Interviewer: A loop proline, flanked by serine and isoleucine, stands out in this site on a viral glutaredoxin.

The target: MKIEIYGIPEELFKCPGCIAAVDFCKSYSFDYEFIPVLIKDESPIGFRYDIERIDECKTRANKDTRPRQYPQIFVDDKWIGGYQTFKEKYEAGEL

The starting antibody Fv: VH: QVQLVQSGAEVKKPGSSVKVSCKASGGSDAIIGISWVRQAPGQGLEYLGYIIPFLDKTRYNQKFKGRVTITADKSTSTAYMELSSLRSEDTAVYYCARSEYDEDDDSPFGYWGQGTMVTVSS VL: DVVMTQSPLSLPVTLGQPASISCRSSQSLLYFDGNYMLYWFQQRPGQSPRRLIYKASNRSSGVPDRFSGSGSGTDFTLKISRVEAEDVGVYYCMQYLRFPPTFGQGTKLEIK

Folding the sequences together gives this model.
């Protein structure tokens, strides 16, 4: 099972769902990749958007607009959604 | 398409406070990052600060430190700018503008409110 | 703060003729991704600012192709190839590299 988590790195801003998704993967020893969508920098707002990664996420999820909620989780290249959906589907044996 | 609609004009006395609203509508998200910029009559543009509600983040221009407070109400998609201890020099049109990068051109300030005239007179 | 200096501050132009506005920053506006974080805005009389140019040289959506931006480092230019009556207003450059964002003084474009 290959898991990819598009999310906000915790060193930049607290993202409870992102932290929970990573912790869930660690507790089960899942193979996962964390893909940051914000990058810390010196811009006026203190970060920039990784537009390439955000648009990649949008396209992979078959969405018309860029995601505004994180994390966005993929399992074996299939879009699952956020942490709560990922947890529920795993516990139900639907992944 | 994003639209930013501001509250109406205000007349205030020196030493009082004003709170200007900016409601975001349209587009894909109901609430967005908002910057505030002002323009005194016949003058240029001056940046006040921003809020990014998704990240629970604010930042203020140090020139206005202690006098400006920027907040948001996520349930109404509305940002607010409050300026206290008003002086005659604070007479200006106050604009809100989108702080976040637009997906179409990857840049901020593509959307502006219509402006709110604040007049400070005794 | 980054200081933005525009010239000229007043620009009378004959209809159909070109116009050019200069903007200089007190430090380089180069971002690590190779873009210059320099923006141009138009403010028509009685209206809100409208973004014309982003990242020094890219036209915003709906902006006529007679508007173009150029420059690098600390020196930037907005050009209007053929001025139309609707172009009357004040033009501002802005940097968005360092907090706070800062604007030039404005250039008032008028028809002779």
């Amino acid at each position: 099972m290959k898991i990819e988590i598009y999310g906000i790195p915790e060193e930049l801003f607290k993202c409870p769902g992102c932290i929970a998704a990573v912790d869930f993967c660690k507790s089960y020893s899942f193979d996962y990749e964390f893909i940051p969508v914000l990058i810390k920098d010196e811009s006026p707002i203190g970060f920039r958007y990784d537009i390439e990664r955000i648009d990649e996420c949008k396209t992979r999820a078959n969405k018309d607009t860029r995601p505004r909620q994180y994390p966005q989780i993929f399992v074996d290249d299939k879009w699952i959604g956020g942490y709560q959906t990922f947890k529920e589907k795993y516990e139900a044996g639907e992944l | 398409q994003v639209q930013l609609v501001q509250s109406g004009a205000e007349v205030k006395k020196p030493g009082s406070s004003v709170k200007v609203s900016c409601k975001a509508s349209g587009g894909s998200d109901a609430i967005i990052g908002i910057s505030w910029v002002r323009q005194a009559p016949g003058q240029g543009l001056e940046y006040l600060g921003y809020i990014i509600p998704f990240l629970d983040k604010t930042r203020y221009n140090q020139k206005f430190k202690g006098r400006v407070t920027i907040t948001a109400d996520k349930s109404t998609s509305t940002a607010y700018m409050e300026l206290s201890s008003l002086r005659s020099e604070d007479t200006a049109v106050y604009y809100c503008a989108r702080s976040e990068y637009d997906e179409d051109d990857d840049s901020p300030f593509g959307y502006w409110g219509q402006g709110t005239m604040v007049t400070v007179s005794s | 703060d980054v200081v933005m200096t525009q010239s000229p501050l007043s620009l009378p132009v004959t209809l159909g003729q070109p116009a050019s506005i200069s903007c200089r920053s007190s430090q380089s506006l180069l971002y690590f991704d190779g873009n210059y974080m320099l923006y141009w805005f138009q403010q028509r009389p009685g209206q809100s600012p409208r973004r014309l140019i982003y990242k020094a040289s890219n036209r915003s959506s709906g902006v006529p192709d007679r508007f173009s931006g150029s420059g690098s480092g600390t020196d930037f230019t907005l050009k209007i190839s053929r001025v139309e009556a609707e172009d009357v207003g004040v033009y501002y450059c802005m940097q968005y590299l360092r907090f706070p964002p800062t604007f030039g003084q404005g250039t008032k474009l008028e028809i002779k």

How should we read its variants?

Designer: Every structure and outcome here is computed rather than measured. Numbering runs sequentially along each chain. Binder residues are marked VH or VL, and all others belong to the target. Each candidate is compared with the parent sequence, the best so far. The starting Fv has no reliable placement, so its contacts are unknown.

Interviewer: What does VL Leu97→Asp do in CDR-L3?

Designer: Predicted affinity falls. The placement stays uncertain, so contacts cannot explain why.

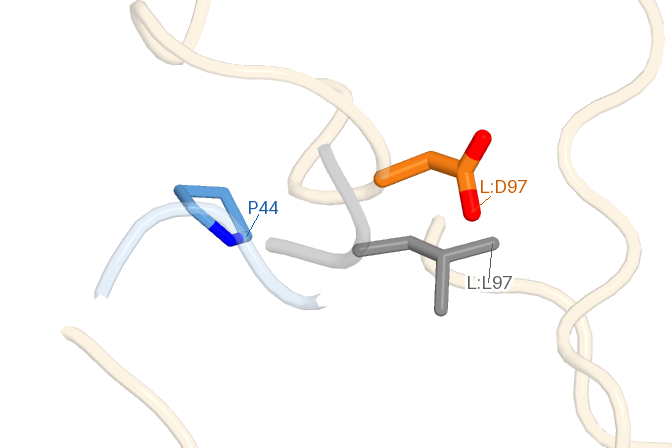
VL Leu97→Asp near Pro44, with the old side chain gray, the new one orange and the target blue. Throughout, dashed lines are the polar contacts of just the one model drawn; the text follows the consensus of the predictions, so the two can differ.

Interviewer: And VH Glu103→Asp, in CDR-H3?

Designer: Predicted binding is about the same. The shorter acid only grazes Arg66, and the edit is dropped.

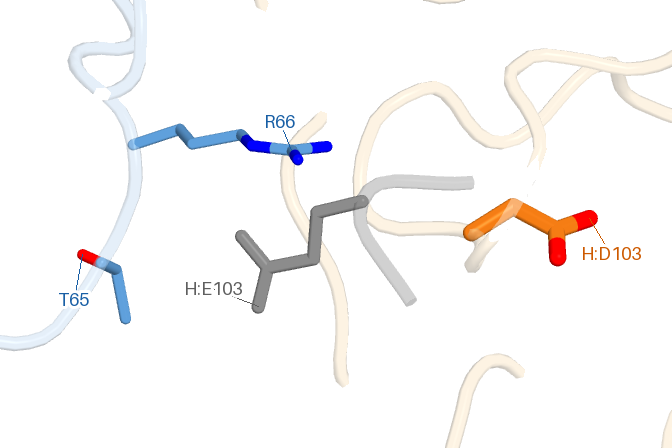
VH Glu103→Asp with target Thr65 and Arg66.

Interviewer: What about VH Ile32→Asn/VH Ile52→Arg/VL Tyr96→Trp/VL Arg98→Lys, across CDR-H1, H2 and L3?

Designer: This candidate is predicted to bind more weakly. Without a dependable pose or separate variants, no single edit takes the blame.

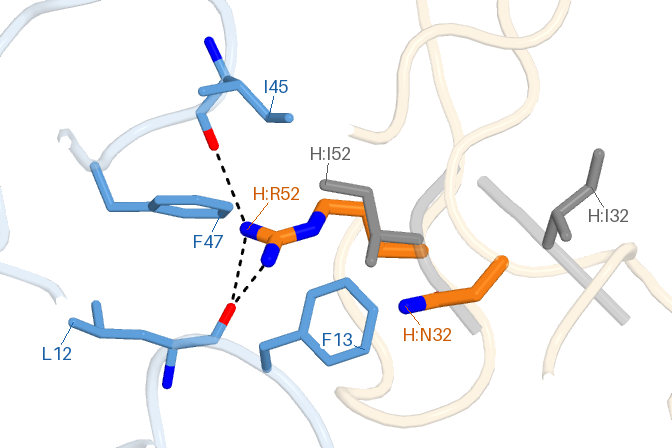
VH Ile52→Arg/VH Ile32→Asn with target Phe13, Ile45 and Phe47, the old binder overlaid on the new pose.

Interviewer: How does VH Lys57→Phe fare in CDR-H2?

Designer: Predicted affinity holds level. The ring rests against Phe13 without evident benefit, so lysine stays.

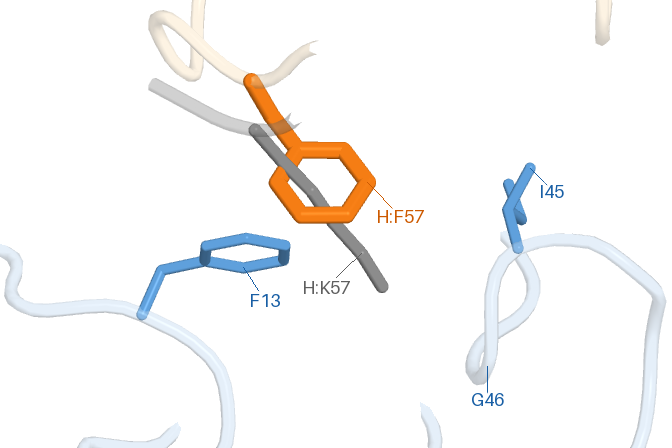
VH Lys57→Phe with target Phe13, Ile45 and Gly46.

Interviewer: And VH Leu55→Tyr, in the same loop?

Designer: It is predicted to bind more tightly and becomes the parent sequence. Tyrosine lies against the target loop residues Ile8, Phe13 and Lys14. Its broad ring probably suits their nonpolar surfaces, including lysine's hydrocarbon stem.

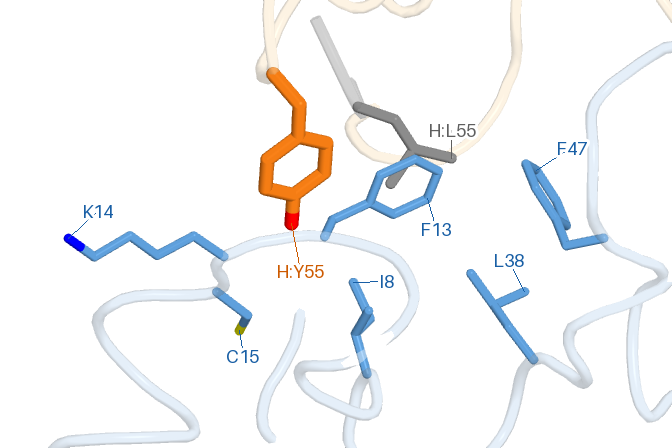
VH Leu55→Tyr with target Ile8, Phe13, Lys14 and Cys15.

Interviewer: What happens with VH Asp29→Asn, in CDR-H1?

Designer: The aspartate forms a salt bridge with Arg68. With asparagine, predicted affinity rises, and the edit is kept. The neutral amide touches Arg68 and hydrogen-bonds to it, while VH Asp102 also loses its bridge to that arginine. These contacts don't readily explain the gain.

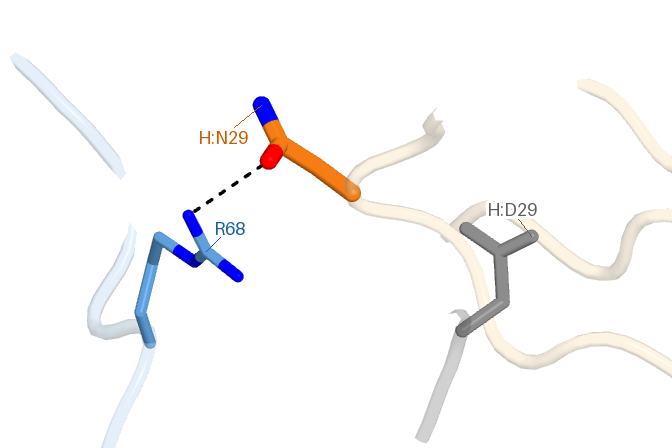
VH Asp29→Asn with target Arg68, the old binder overlaid on the new pose.

Interviewer: What about VL Tyr96→Ile?

Designer: The tyrosine sits against Pro44, that loop proline. Predicted affinity falls sharply, and no reliable pose remains. Aromatic rings stack well on proline, and branched isoleucine probably cannot substitute.

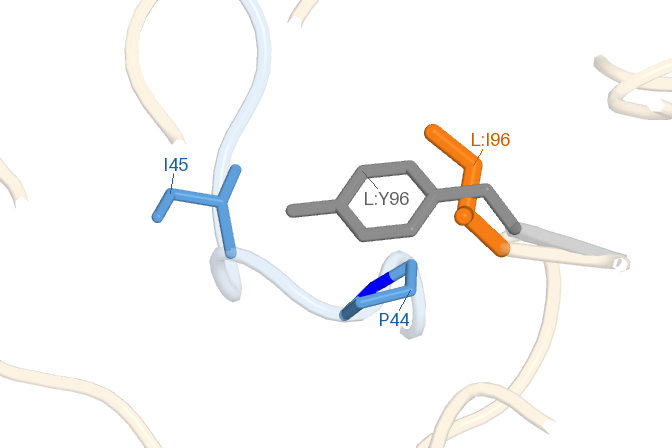
VL Tyr96→Ile with target Pro44 and Ile45, the variant overlaid on the earlier pose.

Interviewer: And VH Asn29→Ser/VH Phe54→Met/VH Ser99→Ala/VH Asp102→Thr?

Designer: The asparagine hydrogen-bonds to Arg68, the aspartate brushes Tyr49, and the other two lack steady contacts. The candidate is predicted to bind more weakly. Methionine reaches Gln69 and VH Ile31 gains a backbone hydrogen bond to Tyr49, but in the shifted pose VH Tyr50 loses its bond to Pro44 and VH Tyr101 leaves Ile45. Loosening the hold on that loop may outweigh the gains.

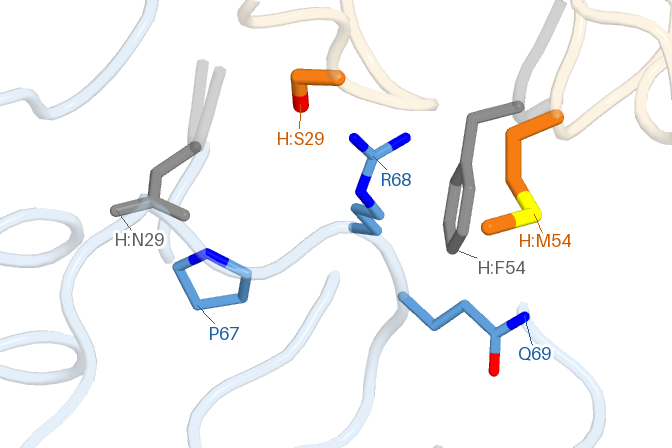
VH Asn29→Ser/VH Phe54→Met with target Pro67, Arg68 and Gln69, the old binder overlaid on the new pose.

Interviewer: How about VH Tyr55→Phe/VH Tyr101→Phe/VL Leu97→Asn/VL Arg98→Thr?

Designer: The tyrosines contact Phe13 and Ile45 respectively, the leucine skims Glu42 through Pro44, and the arginine pairs with Glu42. Predicted affinity hardly moves, so the parent sequence stands. Both phenylalanines preserve the packing, while the salt bridge disappears. In this combination, the hydroxyls and that bridge seem dispensable.

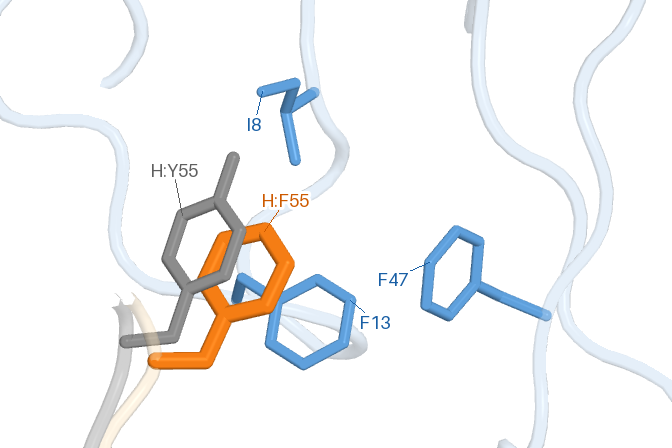
VH Tyr55→Phe with target Ile8, Phe13 and Phe47.

Interviewer: What does VH Glu103→Pro do?

Designer: The glutamate lies against Tyr49 and Ile51. This candidate is predicted to bind far more tightly and is carried forward. Proline contacts Tyr49, Arg66 and Arg68, with a backbone hydrogen bond to Arg66, while VH Asp102 and VH Asp104 gain salt bridges to Arg68. Proline restricts the backbone, so it may hold CDR-H3 with those acids facing the arginine.

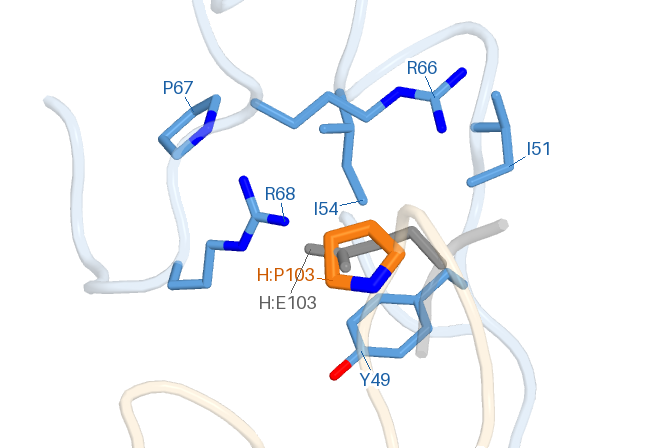
VH Glu103→Pro with target Tyr49, Ile51, Arg66 and Arg68.

Interviewer: And VH Asn29→Asp/VH Gly33→Ala/VH Asp102→Thr/VH Asp105→Tyr?

Designer: The asparagine touches Arg68, VH Asp102 bridges to it, and the others make no lasting contact. Predicted affinity rises, giving a new parent sequence. VH Asp29 restores its salt bridge to Arg68, threonine packs against that arginine, tyrosine grazes it, and alanine brushes Ile45. VH Tyr101 also reaches Phe47, and VH Pro103 reaches Ile54. Broader packing may help, but no edit earns individual credit.

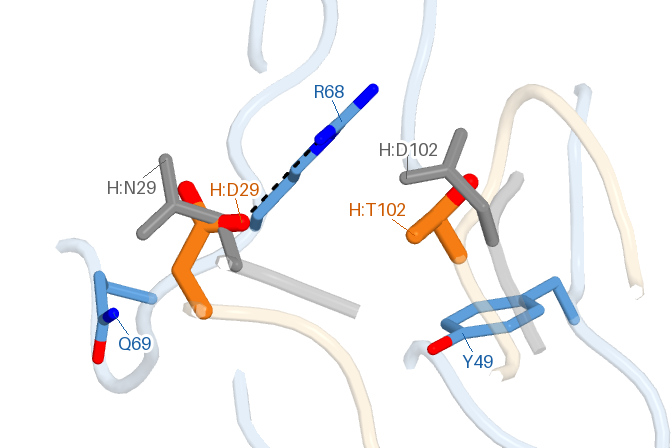
VH Asn29→Asp/VH Asp102→Thr with target Tyr49, Arg68 and Gln69.

Interviewer: What about VH Tyr50→Met, in CDR-H2?

Designer: The tyrosine leans on Ile45 and hydrogen-bonds to the backbone of Pro44 and Ile45. Predicted binding is essentially unchanged, so tyrosine stays. Methionine packs against both residues and VL Pro101 meets Pro44, perhaps offsetting the lost bonds.

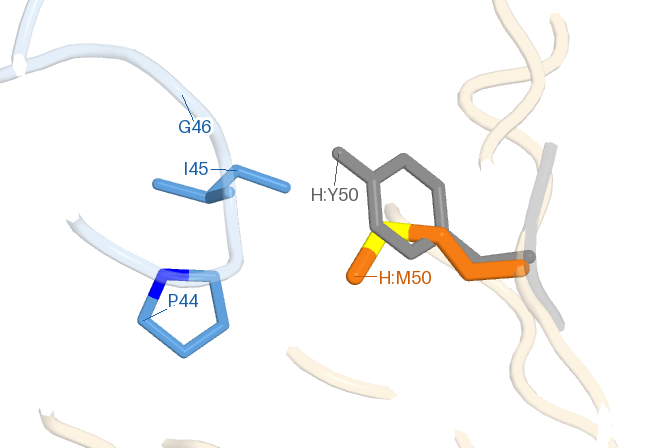
VH Tyr50→Met with target Pro44, Ile45 and Gly46.

Interviewer: How does VH Arg59→Pro/VH Thr102→Leu/VH Tyr105→Phe/VL Leu97→Ile fare?

Designer: The arginine hydrogen-bonds to the backbone of Ser43 and Pro44, a stretch the leucine skims. Threonine contacts Arg68, which tyrosine grazes. Predicted affinity falls steeply, and the placement becomes uncertain. Proline cannot donate arginine's hydrogen bonds, a plausible cause, though it is not isolated here.

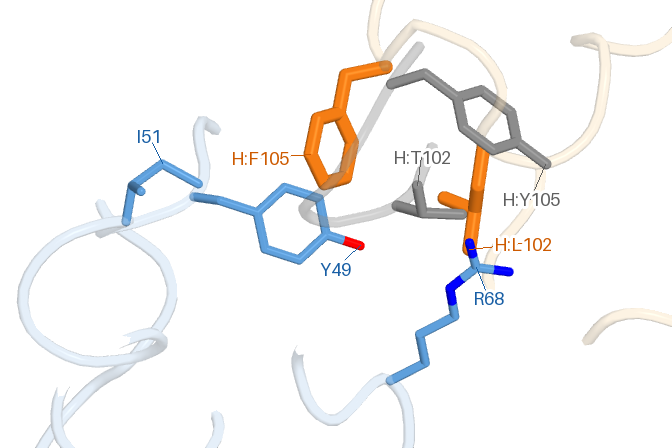
VH Tyr105→Phe/VH Thr102→Leu with target Tyr49, Ile51 and Arg68, the variant overlaid on the earlier pose.

Interviewer: And VH Ile52→Val/VH Tyr55→Gln/VH Arg59→Tyr/VL Arg98→Val?

Designer: The isoleucine touches Phe13 and Ile45, and the tyrosine covers Ile8 and Phe13 through Cys15. VH Arg59 bonds to the loop backbone, while VL Arg98 now only brushes Pro44. The candidate is predicted to bind more weakly. Glutamine bonds to Lys14's backbone but gives up Ile8 and Cys15, and VH Val52 misses Ile45. The hydrogen bonds from VH positions 59 and 101 also vanish. These losses probably add up.

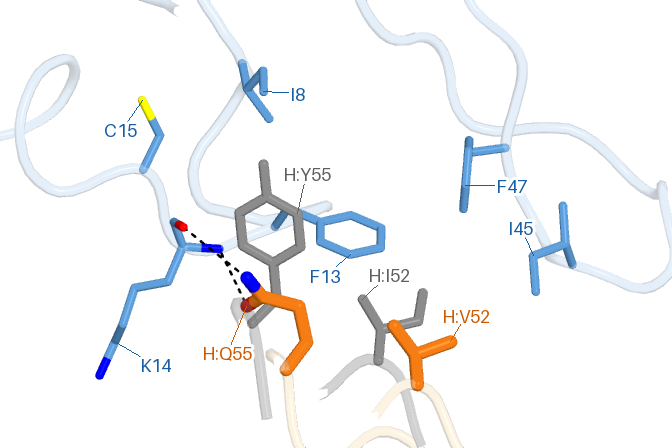
VH Tyr55→Gln/VH Ile52→Val with target Ile8, Phe13, Lys14, Cys15 and Ile45.

Interviewer: What about VH Asp29→Ser/VH Tyr55→Phe/VH Pro103→Glu/VL Tyr36→Asn?

Designer: The aspartate pairs with Arg68, VH Tyr55 covers the Phe13 patch, and the proline contacts Tyr49, Ile54 and Arg66. VL Tyr36 has no steady partner. Predicted affinity falls a long way. Serine loses the salt bridge, phenylalanine retains only Phe13, and glutamate leaves Ile54, although it bridges to Arg68. Given the earlier single edit, losing proline probably contributes.

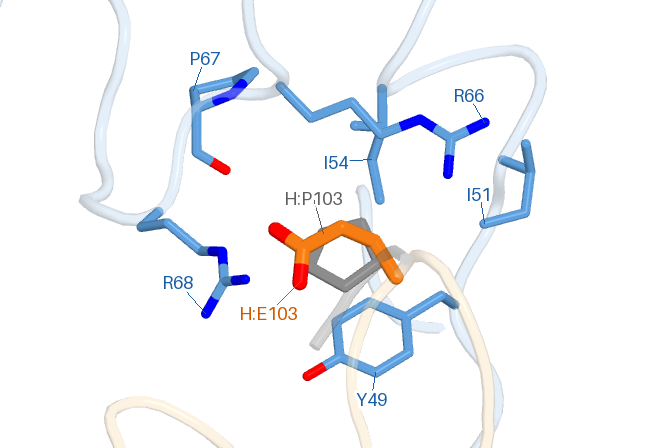
VH Pro103→Glu with target Tyr49, Ile54, Arg66 and Arg68.

Interviewer: Which candidate ranks highest overall?

Designer: The one carrying VH Gly33→Ala/VH Leu55→Tyr/VH Asp102→Thr/VH Glu103→Pro/VH Asp105→Tyr. It is predicted to bind far more tightly than the start, with a confidently modelled interface.

Its sequence: VH: QVQLVQSGAEVKKPGSSVKVSCKASGGSDAIIAISWVRQAPGQGLEYLGYIIPFYDKTRYNQKFKGRVTITADKSTSTAYMELSSLRSEDTAVYYCARSEYTPDYDSPFGYWGQGTMVTVSS VL: DVVMTQSPLSLPVTLGQPASISCRSSQSLLYFDGNYMLYWFQQRPGQSPRRLIYKASNRSSGVPDRFSGSGSGTDFTLKISRVEAEDVGVYYCMQYLRFPPTFGQGTKLEIK

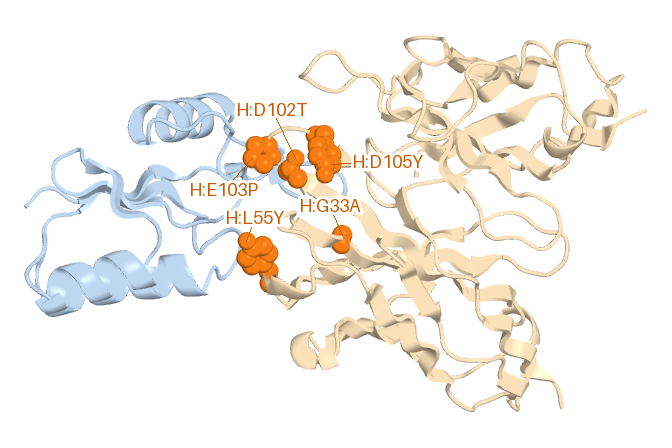
The final complex, with the target pale blue, the binder pale orange and side chains differing from the start as orange spheres.

Interviewer: So what does this target want from a binder?

Designer: The predictions favor holding three patches. The Ser43 to Ile45 loop takes aromatic rings against its proline, from VL Tyr96 and VL Phe99, and hydrogen bonds to its backbone from VH Arg59. Either tyrosine or methionine serves at VH position 50. The Phe13 patch suits a broad ring at VH Tyr55, beside nonpolar VH Ile52. Arg66 and Arg68 suit rigid VH Pro103 with nearby acids, VH Asp104 and VH Asp29, although the best choice at VH position 29 seems to depend on its surroundings.

The predictions argue against isoleucine at VL position 96, aspartate at VL position 97 and an acid in place of VH Pro103. Replacing VH Arg59 also looks risky, though that evidence comes only from combined edits.